Side-chain substitutions in a nanobody against a sigma factor-like helix-turn-helix protein

The starting design is a 118-residue nanobody (VHH) that sets all three of its CDR loops against a helical surface of its target, a sigma factor-like helix-turn-helix DNA-binding protein. Every complex described here is a computed model, and every binding outcome is predicted from such models rather than measured.

Target sequence: MLQIPLKSVTDKLKKEVIHIDNYKKTEYMLYNYKQFKVEIKNILLEIEDIENSYRGIGAMQYSDMPKAHNTNSAIEQEVEQKEKRIEHLNRLISKKENIIKRVDNALEALTDRERKIIELRYFNKIANNRVAEKLDLAEQTTSIMNRKIIDKLSTLMFF

Starting nanobody: EVKLVESGGGLVQPGGSLRLSCAASGFRFRMFTVGWYRQTPGKQRDLVADIGLSGNTNYGDSVKGRFTISRDNTKNTVYLQMNSLKPEDTAVYYCAALDLLSPGTTYWGQGTQVTVSS

A model of the two together, with the target as the first chain:
């Protein structure tokens, strides 16, 4: 039995953890792909709502409001809060947008059959046995193909 | 009816500047990645620049630092500021709108000629 140096064992374990992590990240991105598209649409609607109320604030005058010492400060704080909210929402869109683009680019490397497996298994969240039925394949064959597809995608999406 | 109408092309000397504009209508502009591609005869269209739903920009390697893309969602317009123009920038420039949320849907403008020569 060969003795493996401690550094070599540590490097091997590190590589295995990175591989497992990228595999799980790939599945996470695929499972959430359609959900992220819906979330982006809803976030854009929220931004529009904030922008429309923001445009209305600029018409407010002292004569139209109660005579309070802090009225201008309250208006300024409301505008600042809305601007910060929009910045936060745009950062959320940017993250989801990047995920969608990485998935779309990686899918270009798949065959039509491989793409169909991803659509059924991850985008439509169909259980493996049902995917195998739809493709007229054994469950074990479908499971092996799925693992190979995720391995391929993970190497394309993570360097 | 979807329309992308480009303007601002023309003839310019090396080192000069041009600003391209693309006015969009007939679709929800805010929900599209919008940008510019260019094509020389006998070659495929190459990405010049695009700008995403959040305002994130992406540039082709040959134009980084010289070109700036921006969008105005209230005017449904995307802009390309082209500075330090070179003869190799000579091409037909196309406005494009890509639906990230429904892949396969891309709208194109008619193109505008940009010519950089002495």
């Amino acid at each position: 039995m060969l003795q493996i140096p401690l550094k070599s064992v540590t490097d091997k374990l590190k590589k295995e953890v990175i591989h497992i992590d990228n595999y799980k990240k790939t599945e996470y991105m695929l499972y959430n792909y359609k959900q992220f598209k819906v979330e982006i649409k809803n976030i854009l609607l929220e931004i529009e709502d904030i922008e429309n109320s923001y445009r209305g604030i600029g018409a407010m005058q002292y004569s139209d409001m109660p005579k309070a010492h802090n009225t201008n400060s309250a208006i300024e704080q409301e505008v600042e809060q809305k601007e910060k909210r929009i910045e936060h929402l745009n950062r959320l869109i940017s993250k989801k947008e990047n995920i969608i683009k990485r998935v779309d680019n990686a899918l270009e490397a798949l065959t039509d059959r491989e793409r169909k497996i991803i659509e059924l298994r991850y985008f439509n969240k169909i259980a493996n046995n049902r995917v195998a039925e739809k493709l007229d394949l054994a469950e074990q064959t479908t499971s092996i193909m799925n693992r190979k597809i995720i391995d391929k995608l993970s190497t394309l999406m993570f360097f | 009816e979807v329309k992308l109408v480009e303007s601002g092309g023309g003839l310019v000397q090396p080192g000069g500047s041009l600003r391209l504009s693309c006015a969009a209508s007939g679709f929800r502009f805010r929900m599209f990645t919008v940008g510019w591609y260019r094509q020389t005869p006998g070659k495929q269209r190459d990405l010049v620049a695009d700008i995403g739903l959040s305002g994130n920009t992406n540039y082709g390697d040959s134009v980084k630092g010289r070109f700036t893309i921006s969008r105005d969602n209230t005017k449904n317009t995307v802009y390309l500021q082209m500075n330090s123009l070179k003869p190799e920038d000579t091409a037909v420039y196309y406005c494009a709108a890509l639906d990230l949320l429904s892949p396969g849907t891309t709208y194109w403008g008619q193109g505008t000629q940009v010519t950089v020569s002495s």

Residues are numbered sequentially along each chain, without an antibody numbering scheme. In CDR1, R28 and R30 form salt bridges with the target's E48 and E51, respectively, while R30 and M31 rest against target L44. In CDR2, L53 and S54 hydrogen-bond to target E97, S54 also fits against target N90, I93 and S94, and N56 hydrogen-bonds to that same serine. CDR3 spans the two helical stretches of the site. Its L100 lies against target E97, I100 and K101, and its L101 against target K37, I40 and K41, with a backbone hydrogen bond to K37.

Each trial modifies the best design so far, called the reference, and is judged against it. The starting design is the first reference.

1. The substitution S54D in CDR2 gives a large predicted loss. The serine sits against target N90, I93 and S94 and hydrogen-bonds to E97, whereas the aspartate variant cannot be placed on the target with confidence. Any explanation must therefore come from the old contacts. Aspartate may be too large for this close fit, and it would also bring a negative charge near target E97. The reference keeps S54.

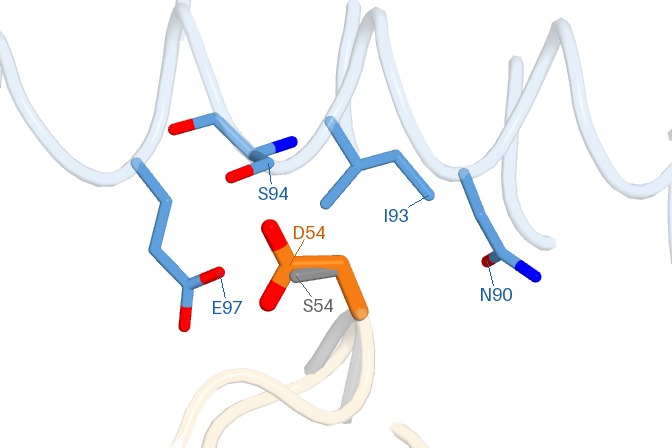
S54D, with the variant laid onto the reference pose, showing the old side chain in gray, the new one in orange and target N90, I93, S94 and E97 in blue. Each close-up shows one of several predicted models, with close polar atoms joined by dashes; the discussion ignores those that don't recur across predictions.

2. With M31F in CDR1, the nanobody outperforms the reference in silico. Methionine packs only against target L44, but phenylalanine reaches K41 as well, and elsewhere binder S54 adds a backbone hydrogen bond to target E97. Lysine has a long hydrocarbon stem beneath its charge, and a broad, rigid ring probably covers that stem and the neighboring leucine better than a thin, flexible chain does. M31F is carried forward.

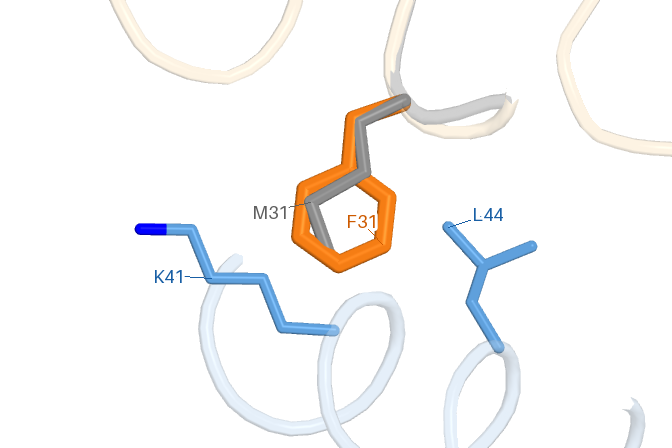
M31F beside target K41 and L44.

3. Pairing N56Y in CDR2 with P103Y in CDR3 leaves predicted binding about the same. In the current reference, N56 only grazes target N98, and P103 lies at the fringe of target Y33, K37 and D104. Neither tyrosine finds a lasting partner. Binder L100 gains a backbone hydrogen bond to target K37, while S54 loses its hydrogen bonding to target E97. Both substituted positions seem too peripheral for the added rings to help, and neither change is kept.

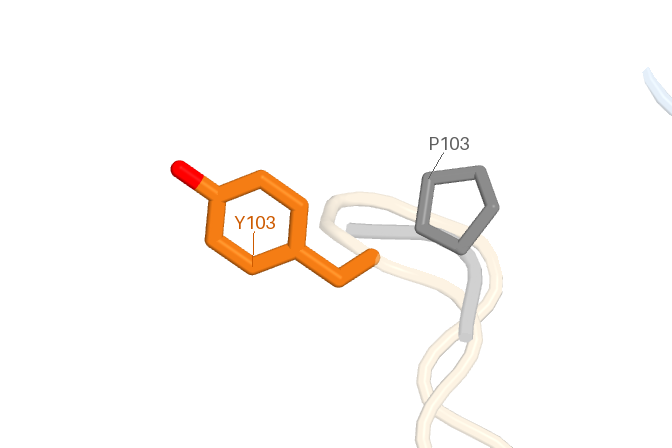
P103Y, with the old binder laid onto the new pose and no target residue near enough to draw.

4. The variant carrying S54G and L100I is expected to be a stronger binder. Glycine gives up the serine's packing and its bonds to target E97, and instead hydrogen-bonds through its backbone to target S94. Binder T33 now takes up a hydrogen bond to E97. At binder position 100, the leucine lay against target E97 and I100; the isoleucine keeps the E97 contact and adds a backbone hydrogen bond to target K37. The loops may be settling into a better fit, although the trial cannot assign the gain to either substitution. Both enter the reference.

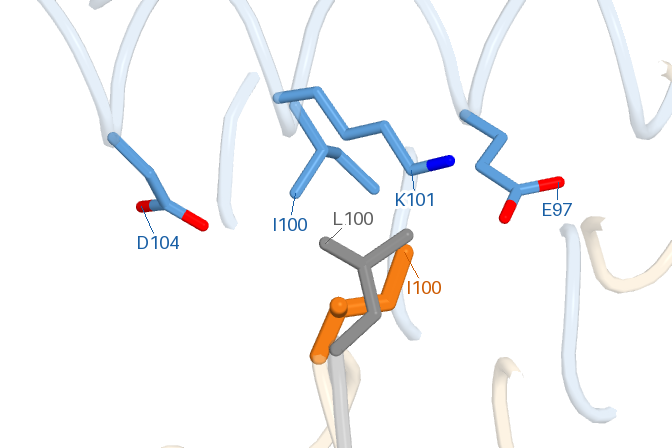
Binder substitution L100I among target E97, I100, K101 and D104.

5. N56K makes no appreciable difference in silico. The asparagine, which in this reference touches and hydrogen-bonds to target S94, gives way to a lysine that merely brushes it. Since losing that bond has so little effect, it probably contributes little, as is common for exposed polar contacts that water can replace. The reference stands.

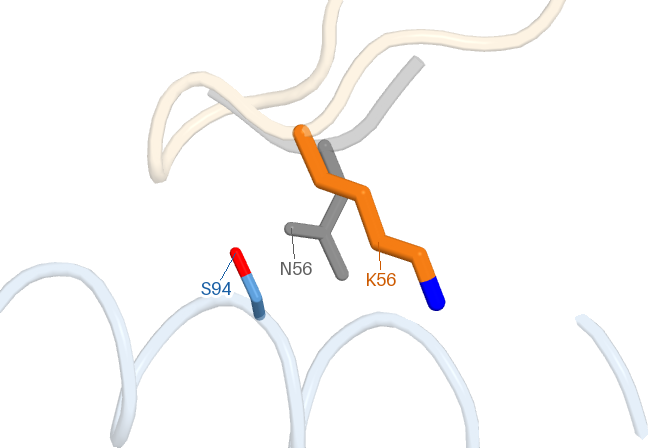
N56K next to target S94.

6. Reversing a charge in CDR1 with R28E makes the nanobody less likely to bind, by the model. The arginine's salt bridge to target E48 disappears, and the glutamate makes no stable contact in its place. Nearby, binder R30 loses its own bridge to E48, and F31 loses the contact with target L45 that it has in the reference. A positive side chain here appears both to complement the acidic patch and to help hold the rest of the loop in place. R28 is retained.

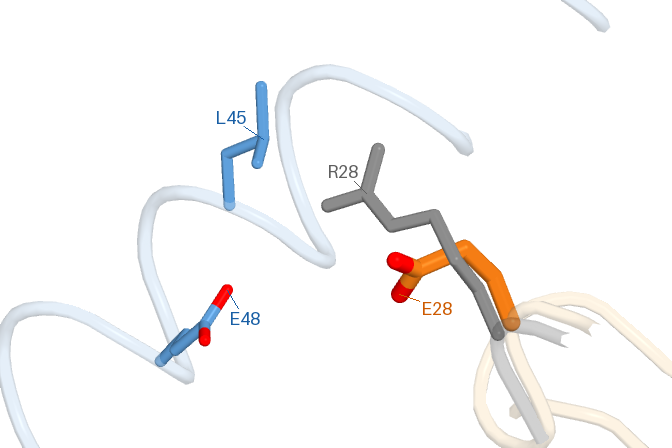
R28E with target L45 and E48.

7. Together, R28S and F31R underperform the reference in silico. Serine does not replace the salt bridge to target E48, and binder R30 also loses its hold on that residue. At position 31, a ring lying across target K41, L44 and L45 becomes a positive charge close to that of K41. New packing of binder T33 on target K101, and of binder I100 on target I100, evidently does not compensate. Either substitution could account for the loss, and neither is adopted.

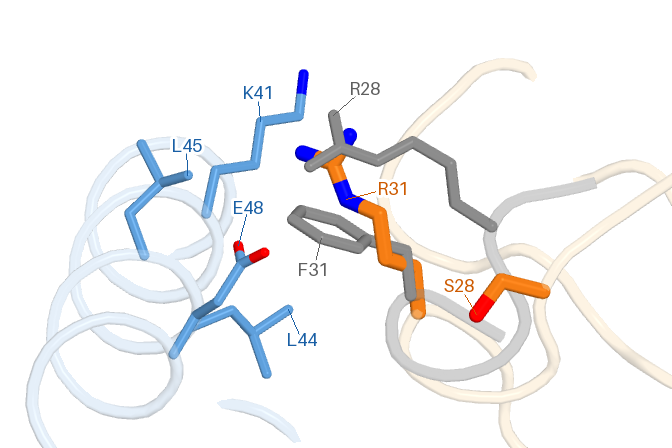
F31R and R28S facing target K41, L44, L45 and E48.

8. A predicted loss follows from L101M and P103I in CDR3. Methionine meets the same target residues as the leucine, K37, I40 and K41, and makes a backbone hydrogen bond to K37. Isoleucine settles against target Y33, which the proline only skimmed. Elsewhere, binder I100 gains contact with target I100 while F31 parts from target L45. These contacts do not readily explain the result, and they show that added contacts need not improve a design. The reference is unchanged.

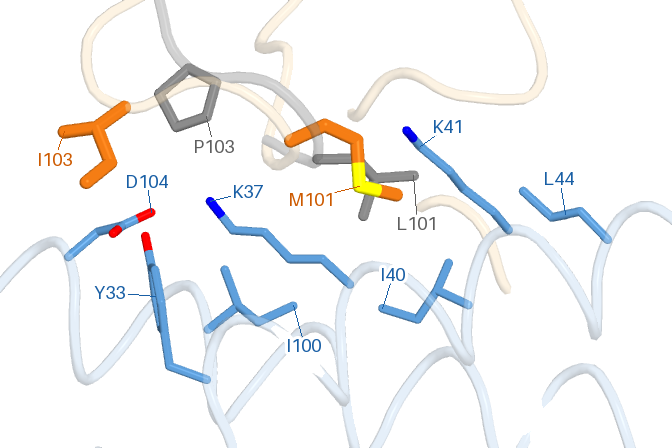
L101M and P103I with target Y33, K37, I40, K41, L44, I100 and D104.

9. G54R is expected to be a much weaker binder. The glycine hydrogen-bonds through its backbone to target S94, but with arginine the model finds no reliable arrangement of the complex. Aspartate at this position also fared badly in trial 1, so charge alone is an unlikely cause. The simpler inference is that CDR2 passes so close to the helix that only a small residue, such as glycine or serine, fits. G54 stays.

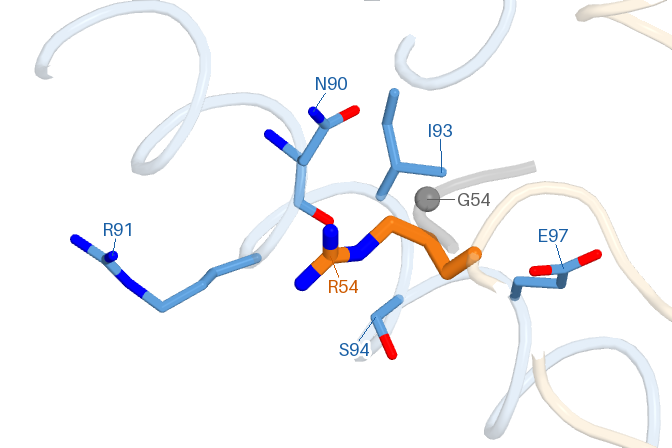
G54R with target N90, R91, I93, S94 and E97.

10. S102G in CDR3 brings a predicted gain. The serine makes only glancing contact with target K41, whereas the glycine forms a backbone hydrogen bond to target K37. Binder I100 also comes to rest against target I100. Glycine can adopt backbone angles that are unfavorable for other residues, which may let the loop turn its main chain toward the lysine. This variant becomes the reference.

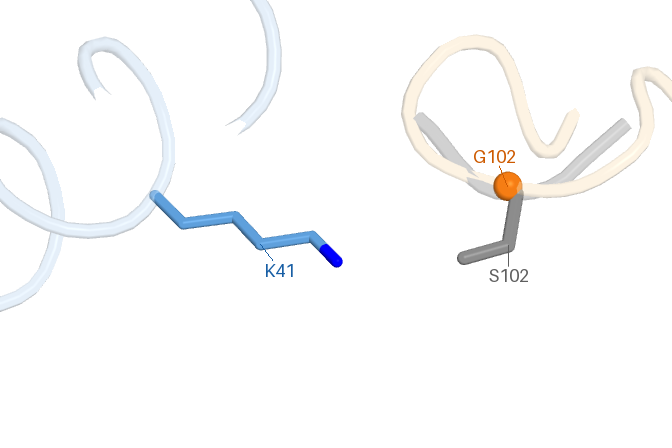
S102G near target K41.

11. By the model, G55K is about as likely to bind as the reference. The glycine lies at the edge of contact with target S94, and the lysine does little more, lightly touching N90 and S94. Binder R30 loses its salt bridge to target E48 without evident cost. Unlike position 54, position 55 seems to have room for a long side chain, but the lysine offers no advantage and is not kept.

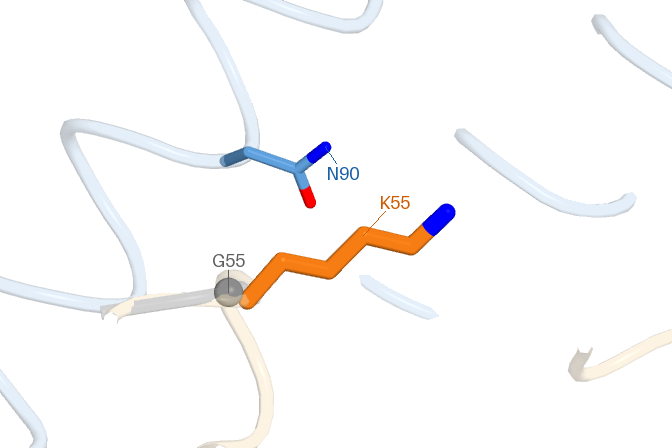
G55K alongside target N90.

12. The CDR1 substitution R30Y underperforms by a wide margin in silico. In the reference, the arginine lies along target L44 and E48 and forms salt bridges with E48 and E51. The tyrosine variant has no dependable modeled position, so its contacts cannot be read. Arginine probably suits this site because it combines a flexible nonpolar stem with a positive tip, whereas a neutral, rigid ring cannot pair with the glutamates in the same way. The reference keeps R30.

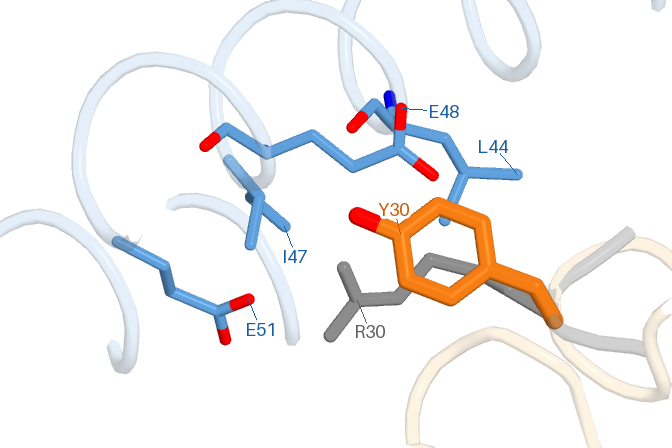
R30Y, with the variant laid onto the reference pose, beside target L44, I47, E48 and E51.

13. Combining R30A with L101K makes binding far less likely, by the model. Again, no trustworthy complex emerges. Alanine is too short to reproduce the arginine's packing and has no charge to offer target E48 and E51. Lysine at binder position 101 would put a positive charge where leucine nestles against target I40, K37 and K41. Both changes are plausibly harmful, but their effects cannot be separated, and both are set aside.

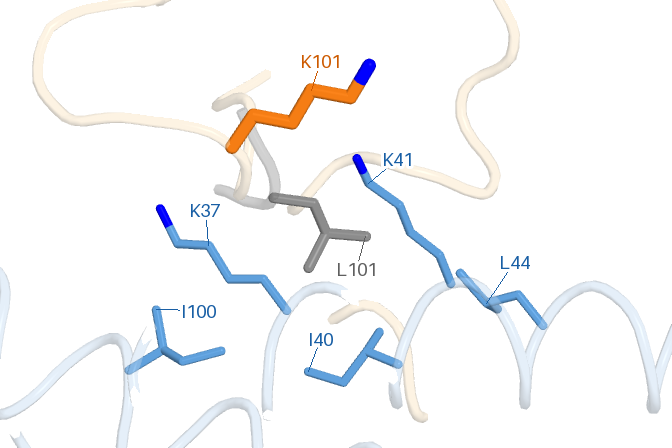
Binder substitution L101K with target K37, I40, K41, L44 and I100.

14. N56L yields neither a predicted gain nor a loss. Leucine leans on target S94 much as the asparagine does. Tyrosine (alongside P103Y), lysine and leucine have now each occupied this position with little effect, which suggests that the target makes few demands on it. The reference retains N56.

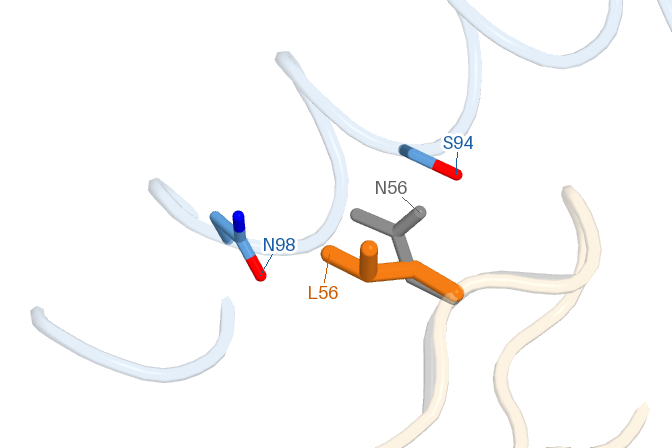
N56L with target S94 and N98.

15. D50S in CDR2 and G102L in CDR3 together produce a large predicted loss. The aspartate has only marginal contact with target K101, and the serine has no persistent contact at all. Leucine at position 102 loses the glycine's backbone hydrogen bond to target K37 and finds nothing in exchange. This fits the preference for glycine suggested by trial 10, but D50 might also matter, by attracting the lysine or supporting the nanobody's own loops. Neither substitution is carried forward.

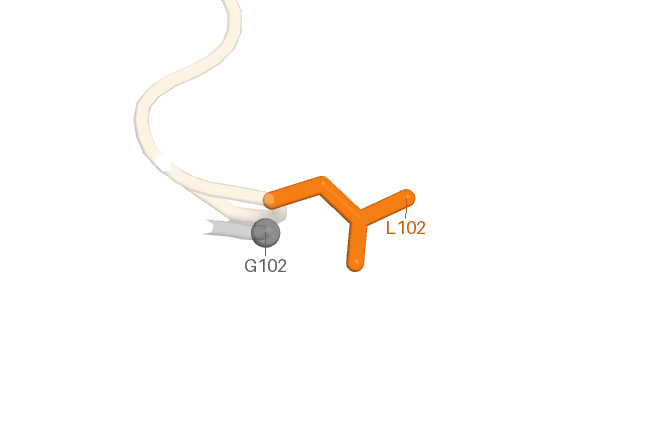
G102L, with no target residue close enough to be drawn.

The best design of the series is the reference established in trial 10. It carries M31F, S54G, L100I and S102G, has a confidently modeled interface, and is expected to be a much stronger binder than the starting design.

Final nanobody: EVKLVESGGGLVQPGGSLRLSCAASGFRFRFFTVGWYRQTPGKQRDLVADIGLGGNTNYGDSVKGRFTISRDNTKNTVYLQMNSLKPEDTAVYYCAALDILGPGTTYWGQGTQVTVSS

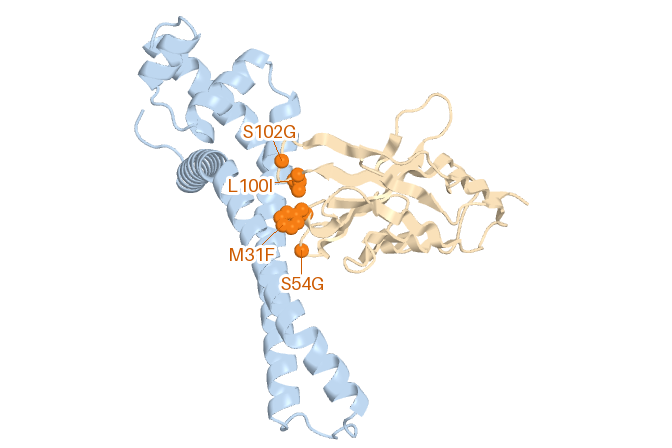
The whole final complex, with the target in pale blue, the binder in pale orange and the side chains that differ from the start as orange spheres.

Against this target, the predictions favor a CDR1 that supplies both positive charge and nonpolar surface. Arginines at binder positions 28 and 30 meet the acidic patch of target E48 and E51, and phenylalanine at 31 covers target K41, L44 and L45. In CDR3 they favor branched hydrophobic residues followed by glycine: isoleucine at 100 against target E97, I100 and K101, leucine at 101 against target K37, I40 and K41, and glycine at 102. The backbone at positions 100 and 102 hydrogen-bonds to target K37, while binder T33 and the backbone of L53 do the same for target E97.

Binder position 54 is best kept small, whereas 55 and 56 accept larger side chains without predicted benefit. The models disfavor removing either of the arginines at 28 and 30, or placing a larger, charged residue at 54. On the less direct evidence of paired substitutions, they also argue against a positive charge at 31 or 101, close to the target's lysines, and against a bulky side chain at 102.